Substitutions at the interface of a minibinder and TsaE

The starting design was a helical minibinder of 73 residues that rested two helices against TsaE, a tRNA threonylcarbamoyladenosine biosynthesis protein from Hydrogenothermaceae. All structures and effects on binding were computed, not measured.

Target sequence: MEEKVLVKNLKELESFTQDFSKRLKGNEVILLEGDLGAGKTTFTKYLLKALGVEEEVTSPTFGIMNQYEGKNFDIYHLDMYRINSFDISDFIGKGLVIIEWPKENIDYKNVYKITINQLEDDSRLFIIEGG

Starting binder sequence: DDEELEELIDLLRRYARSPAELRAFVRALRNSERVRREALRYYRRQKRIARRRGRRPDGRILVAYMAAQLQLQ

Structure prediction before any mutation:
Amino acid sequence: MEEKVLVKNLKELESFTQDFSKRLKGNEVILLEGDLGAGKTTFTKYLLKALGVEEEVTSPTFGIMNQYEGKNFDIYHLDMYRINSFDISDFIGKGLVIIEWPKENIDYKNVYKITINQLEDDSRLFIIEGG
Amino acid sequence: DDEELEELIDLLRRYARSPAELRAFVRALRNSERVRREALRYYRRQKRIARRRGRRPDGRILVAYMAAQLQLQ
């Protein structure tokens, strides 16, 4: 089933990520798709704040992966822009995994695919599949 | 500093999937200051989180991290 959410500004992004965070149990993989500048890292910053992460969230592009302590579960935030493969099997059951620039389909039951499209008026259309 | 690197290598030795993989990890940690710095930064963060959870660092996650680092040029 596909869901579409229009987000016009950062206040609406905060509301969206707060609502979406309530659906997460800490065993999901989130695949973030979207062009450079579409808002993948910004979305992740807001989502992690909603999940209780208190430290600064930064892009993992050059460090490959960051790990964060959420209120209820750990979060692994990785970026595949500079790498071709990543074996996520060792992460299953250990927390939420958020992947920017995914390059592979994930054969797992708890996968969200979120596509972020920047619109001409600088709003963002989020297309959410799975869950 | 050198003690943390030894700790990291000991975990990688326990969890690496082959002797060849372990040798590649150790070679990268010896030969690249950038890889060594990034790996230790990640390891320190993992240790901090594990301690707060009452657990030890996860060697399989560290192996996955190192395998990804080896893909960078």

The binder's third helix lay along the target strand running from Met65 to Glu69, with its arginines paired to target Glu55, Glu69 and Asp74. Its fourth helix covered a more hydrophobic surface made of target Ile64, Tyr76, Ile83, Phe86 and Phe91. Each candidate was made from the best design so far, called the working design, and compared with it.

The first candidate changed binder tyrosine 42 to phenylalanine. This third-helix tyrosine had rested on target Met65 and hydrogen bonded to Gln67. Computed binding went up, and the substitution was kept. Phe42 retained the Met65 contact without the hydrogen bond, while binder Tyr65 gained a bond to the backbone of target Gly63. The ring, it seems, was the useful part of residue 42.

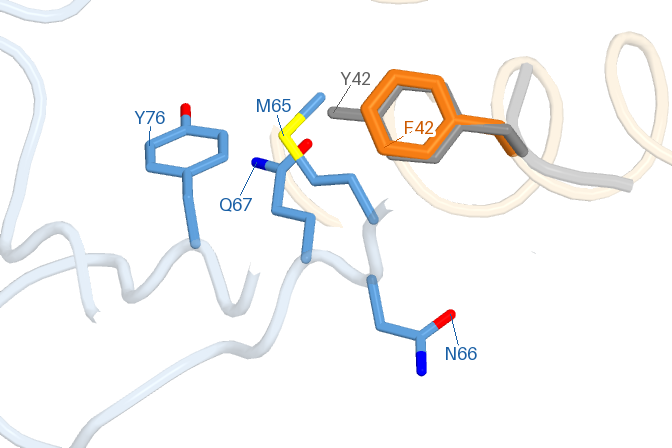
Tyrosine 42 to phenylalanine beside target Met65 and Gln67, with the old side chain gray, the new one orange and target residues blue. Here and below, any dashes link polar atoms that lie close in one sampled model; the text goes by what most predictions agree on, which may be fewer bonds.

The next combined arginine 53 to glutamine with glutamine 71 to methionine. In the third helix, Arg53 had formed a salt bridge with target Asp74, touched Phe73 and bonded to the Gly70 backbone. In the fourth, Gln71 had touched target Ile83 and bonded to the Asn84 and Ser85 backbone. The pair was predicted to weaken binding. Gln53 hydrogen bonded to target Glu69 and Asp74, and Met71 lay against Ile83 and Ser85. Losing the salt bridge or the backbone bonds could explain the decline.

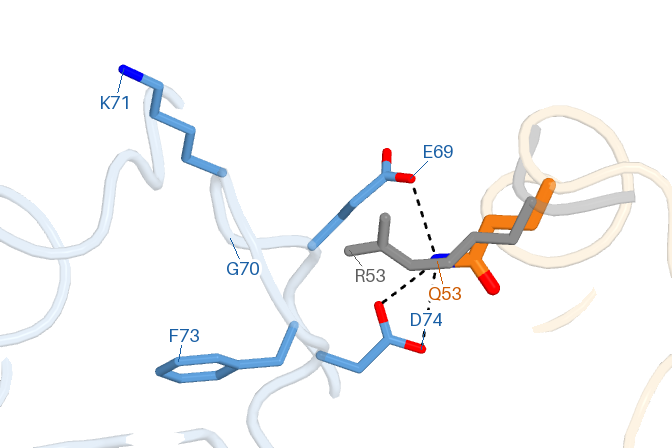
Arginine 53 to glutamine, with target Glu69, Gly70, Phe73 and Asp74.

Isoleucine 49 to methionine was tried with leucine 72 to glutamine. Ile49, in the third helix, had covered target Gln67, Tyr68 and Glu69, while Leu72, in the fourth, met target Ile64, Arg82 and Ile83. Computed binding went down. Met49 additionally reached target Asp74, but Gln72 kept only Ile64, and binder Tyr65 lost its contacts. A polar amide may suit the Leu72 site poorly, though either substitution could have been responsible.

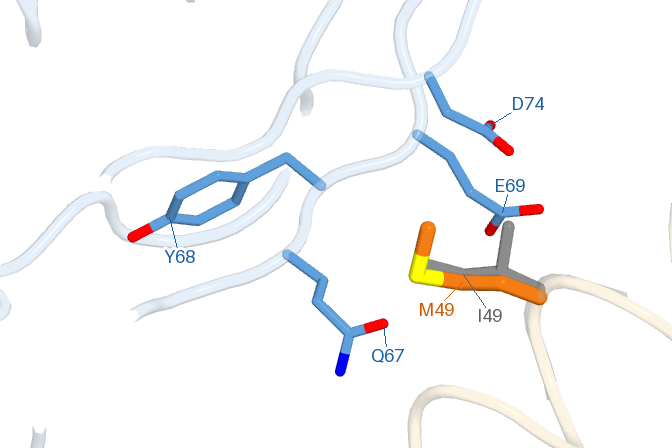
Isoleucine 49 to methionine, with target Gln67, Tyr68, Glu69 and Asp74.

Two fourth-helix substitutions followed, isoleucine 61 to valine and tyrosine 65 to aspartate. Ile61 had nestled against target Tyr76, Phe91 and Lys94, and Tyr65 had engaged target Met65 and Gly63. Predicted binding fell sharply. Val61 no longer reached Lys94, and Asp65 lost the Gly63 bond. Shrinking both side chains while placing a charge against methionine probably spoiled the hydrophobic fit.

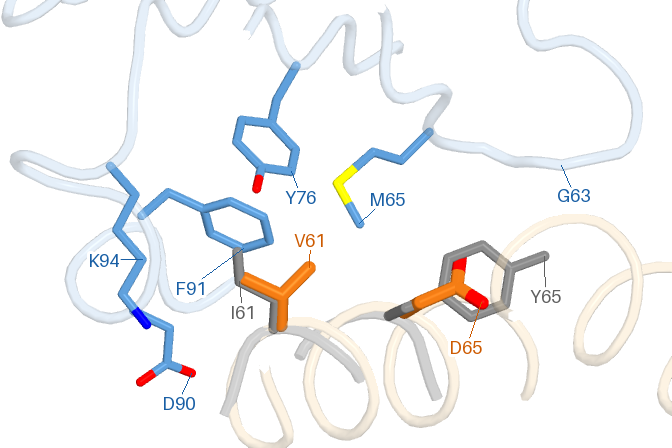
Isoleucine 61 to valine and tyrosine 65 to aspartate, with target Gly63, Met65, Tyr76, Phe91 and Lys94.

Another candidate changed isoleucine 49 to asparagine and arginine 53 to asparagine, altering the residues that covered the target strand and paired with target Asp74. It was predicted to impair binding severely. The binder could not be placed reliably on the target, so no particular contact can be blamed.

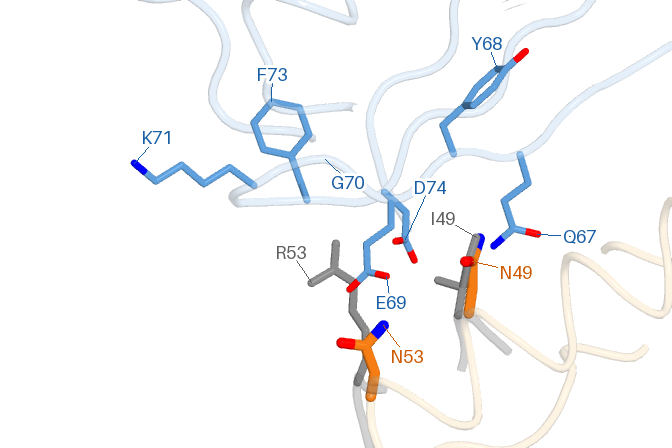
Isoleucine 49 to asparagine and arginine 53 to asparagine, with target Gln67, Tyr68, Glu69 and Asp74.

Arginine 53 to leucine was then made alone, at the position contacting target Gly70, Phe73 and Asp74. Computed binding went down. Leu53 only grazed target Glu69 and Asp74. Leucine's side chain can form neither salt bridges nor hydrogen bonds, suggesting that this acidic site favored arginine's charge and reach.

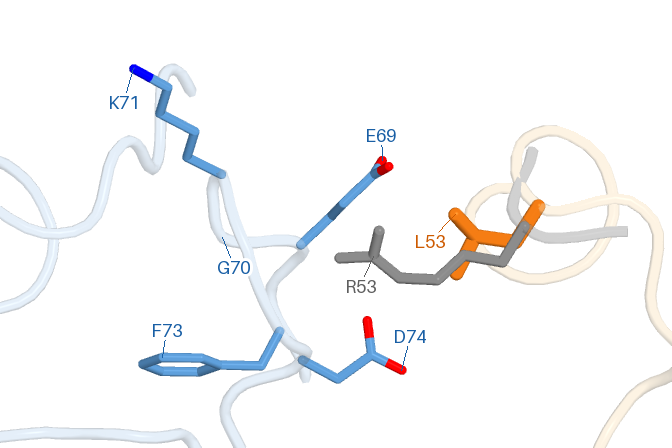
Arginine 53 to leucine, with target Glu69, Gly70, Phe73 and Asp74.

Glutamine 46 to histidine altered a third-helix residue that had scarcely reached target Gln67. The substitution was predicted to strengthen binding and joined the working design. His46 hydrogen bonded to Gln67, and binder Gln69 settled against target Ile64. The rigid ring may have positioned a bonding nitrogen better than the flexible glutamine did.

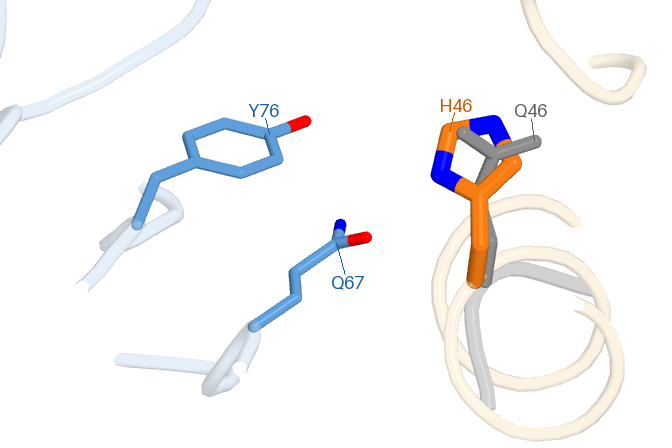
Glutamine 46 to histidine, with target Gln67 and Tyr76.

Next came glutamine 71 to threonine, where the glutamine had held the target loop from Ile83 to Ser85. Computed binding dropped. Thr71 merely brushed the loop, and binder Gln69 lost its bond to target Gly63. Although polar, threonine was probably too short to reproduce the backbone hydrogen bonds, which methionine had also failed to make.

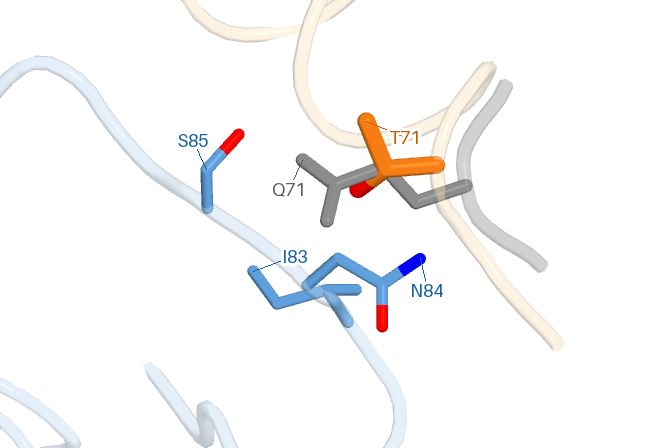
Glutamine 71 to threonine, with target Ile83, Asn84 and Ser85.

Arginine 45 to asparagine was paired with glutamine 69 to leucine. Arg45, in the third helix, had formed a salt bridge with target Glu55 and lain against Gln67, bonding to its backbone. Gln69, in the fourth, had bonded to the target Gly63 backbone and touched Ile64. Computed binding went up, and both substitutions were carried forward. Asn45 kept only the backbone bond, and Leu69 hardly met Ile64. These sparser contacts do not explain the gain, and neither substitution can be credited alone.

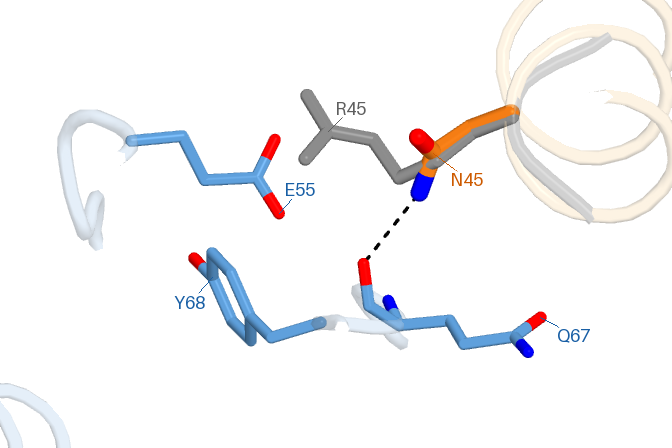
Arginine 45 to asparagine, with target Glu55, Gln67 and Tyr68.

Arginine 60 to glutamate reversed a fourth-helix charge that had rested against target Asp90. Predicted binding was about the same, and the working design stood. Glu60 formed a salt bridge with target Lys94 but stayed near the negative Asp90, so attraction and repulsion may have cancelled.

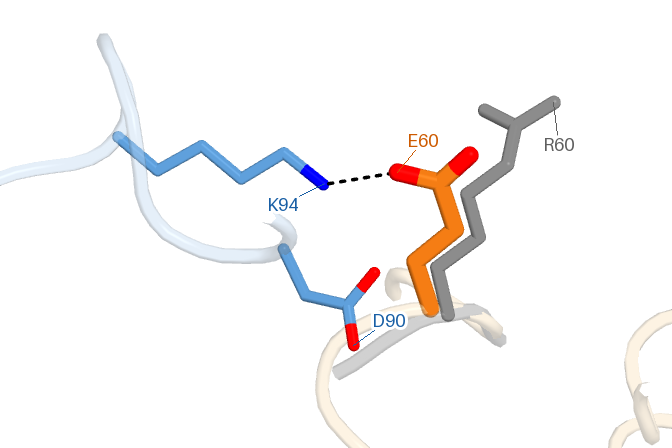
Arginine 60 to glutamate, with target Asp90 and Lys94.

Glutamate 6 to arginine came with alanine 64 to serine. Glu6, in the first helix, had no lasting target contact, whereas Ala64, in the fourth, touched target Phe91. Computed binding held level, and neither was adopted. Arg6 found no steady partner, while Ser64 kept the Phe91 contact and added a hydrogen bond to target Asp90 without evident benefit.

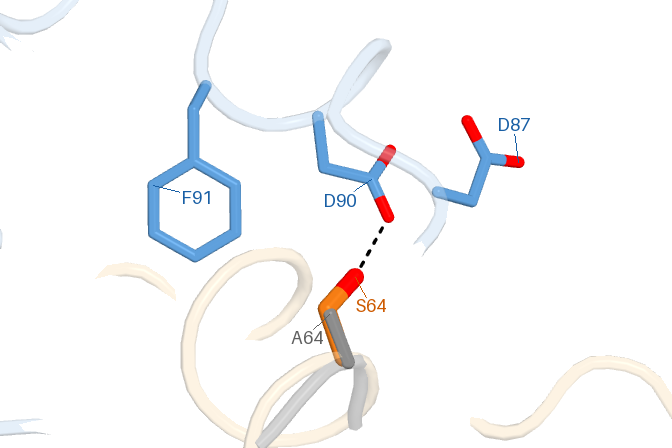
Alanine 64 to serine, with target Asp87, Asp90 and Phe91.

In the third helix, arginine 41 to alanine was combined with asparagine 45 to glutamate. Arg41 had hydrogen bonded to target Asn66 and the Met65 backbone, and Asn45 to the target Gln67 backbone. Together they were predicted to impair binding. Those bonds disappeared, and Glu45 sat near target Glu55. Lost anchoring and charge repulsion were both plausible causes.

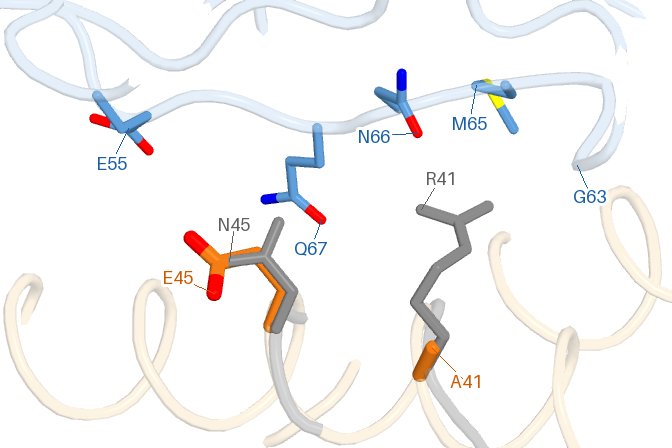
Arginine 41 to alanine and asparagine 45 to glutamate, with target Glu55, Met65, Asn66 and Gln67.

Alanine 64 to serine, beside target Phe91, then appeared by itself. Computed binding was essentially unchanged, so alanine stayed. The bond to target Asp90 formed again, perhaps only repaying the cost of drawing the polar groups away from water.

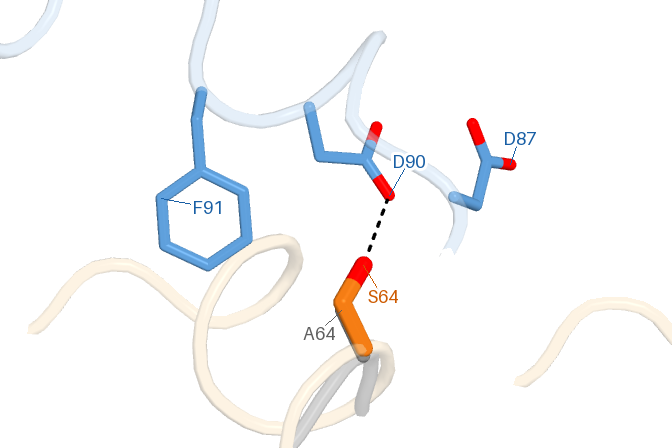
Alanine 64 to serine, beside target Asp87, Asp90 and Phe91.

Isoleucine 49 to methionine returned, now with leucine 69 to valine. Ile49 had spanned target Gln67 to Glu69, and Leu69 had skimmed target Ile64. Computed binding went down steeply. Met49 traded Glu69 for target Asp74, Val69 remained marginal, and binder Tyr65 lost its hold on target Gly63 and Met65. Both Met49 candidates showed that loss, hinting that methionine shifted the binder's seating.

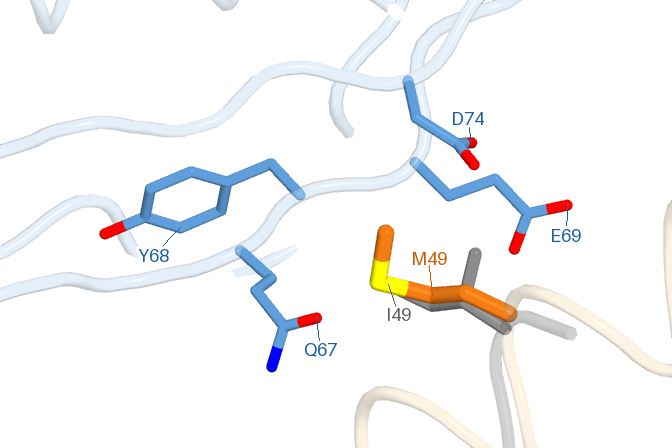
Isoleucine 49 to methionine, beside target Gln67, Tyr68, Glu69 and Asp74.

Alanine 64 to arginine and tyrosine 65 to phenylalanine changed neighbors, the first touching target Phe91 and the second target Met65 and Gly63. Predicted binding barely moved, and the pair was not retained. Arg64 added contact with target Phe86 and a salt bridge to Asp90, while Phe65 stayed on Met65 without the Gly63 bond. Either the hydroxyl was dispensable or the new contacts offset its loss.

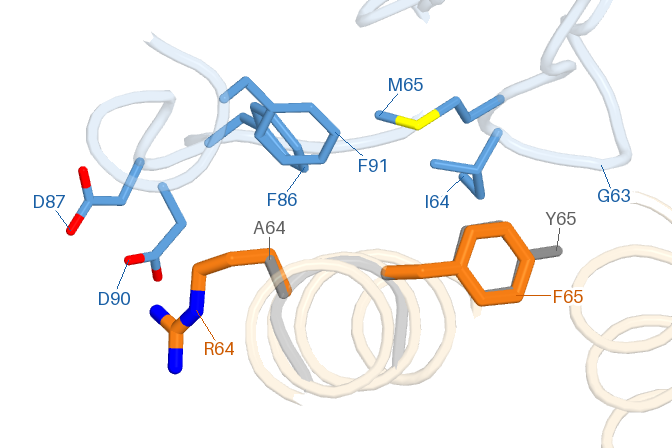
Alanine 64 to arginine and tyrosine 65 to phenylalanine, with target Gly63, Met65, Phe86, Asp90 and Phe91.

Arginine 37 to alanine shortened a third-helix side chain with no persistent target partner. Computed binding stayed about level, and the arginine was kept. Ala37 had no steady partner either, consistent with a position outside the interface.

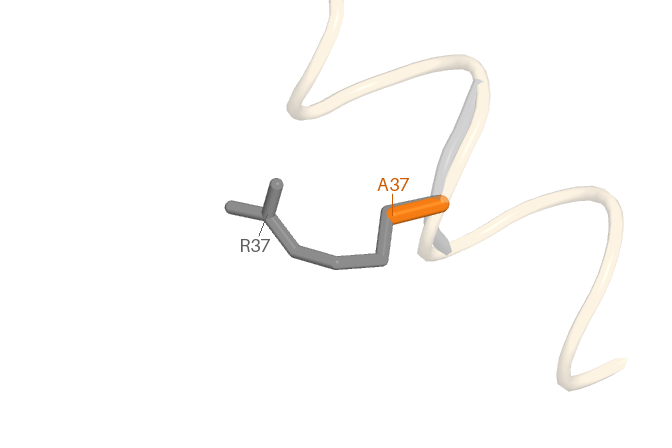
Arginine 37 to alanine, with no target residue near enough to show.

Isoleucine 49 to phenylalanine was joined by arginine 55 to lysine. Ile49 had sat on the target strand, while Arg55, in a binder loop, had lightly touched target Asp74. The candidate was predicted to weaken binding greatly. Phe49 met the same strand residues and Lys55 had no stable contact, but binder Arg52 lost its packing against target Glu69 and binder Arg53 its bond to target Gly70. The bulky ring may have displaced these neighbors, although its effect was not isolated.

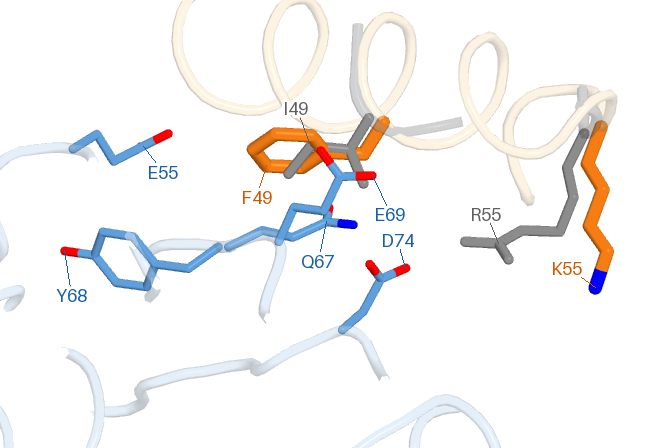
Isoleucine 49 to phenylalanine and arginine 55 to lysine, with target Gln67, Tyr68, Glu69 and Asp74.

Alanine 68 to leucine enlarged a fourth-helix residue lying against target Phe86. There was no clear change in computed binding, and alanine remained. Leu68 also reached target Ile64, and other contacts formed elsewhere, but binder Arg60 left target Asp90. The site apparently had room for more bulk without needing it.

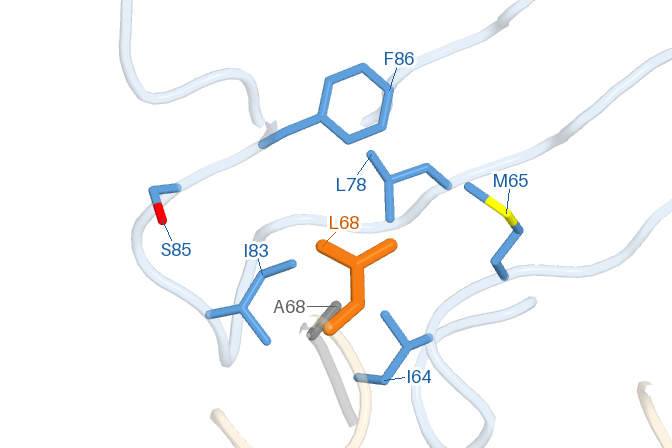
Alanine 68 to leucine, with target Ile64, Ile83 and Phe86.

The best design overall therefore carried tyrosine 42 to phenylalanine, arginine 45 to asparagine, glutamine 46 to histidine and glutamine 69 to leucine. Its computed binding was far better than that of the starting design, and its interface was predicted with confidence.

Final binder sequence: DDEELEELIDLLRRYARSPAELRAFVRALRNSERVRREALRFYRNHKRIARRRGRRPDGRILVAYMAALLQLQ

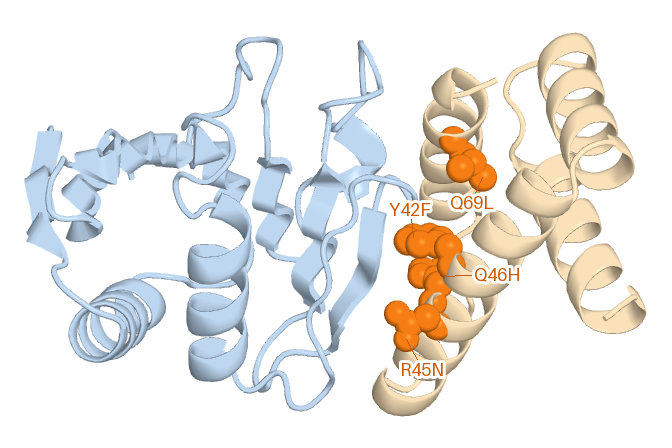
The whole final complex, with the target pale blue, the binder pale orange and side chains that differ from the start as orange spheres.

Along the target strand, the predictions favor a binder with phenylalanine at 42 against target Met65, histidine at 46 bonding to target Gln67, and Arg41 and Asn45 bonding to the strand's backbone. They also favor isoleucine at 49: every candidate that replaced it fared worse, though each carried a second substitution. The nearby acidic surface appears to suit arginine, most clearly binder Arg53 against target Asp74, with binder Arg48 and Arg52 supplying further salt bridges.

On the fourth helix, the predictions favor keeping the hydrophobic bulk of Ile61 and Leu72 and an aromatic ring at 65, judging from paired substitutions, and a glutamine at 71 that can reach the target's loop backbone. Binder positions 6, 37, 60, 64 and 68 tolerated the changes tried, but without predicted gain. The changes to avoid are those that remove the long polar side chains at 53 and 71 and, less certainly, those that truncate Arg41, make 72 polar, or put an acidic residue at 45 or 65.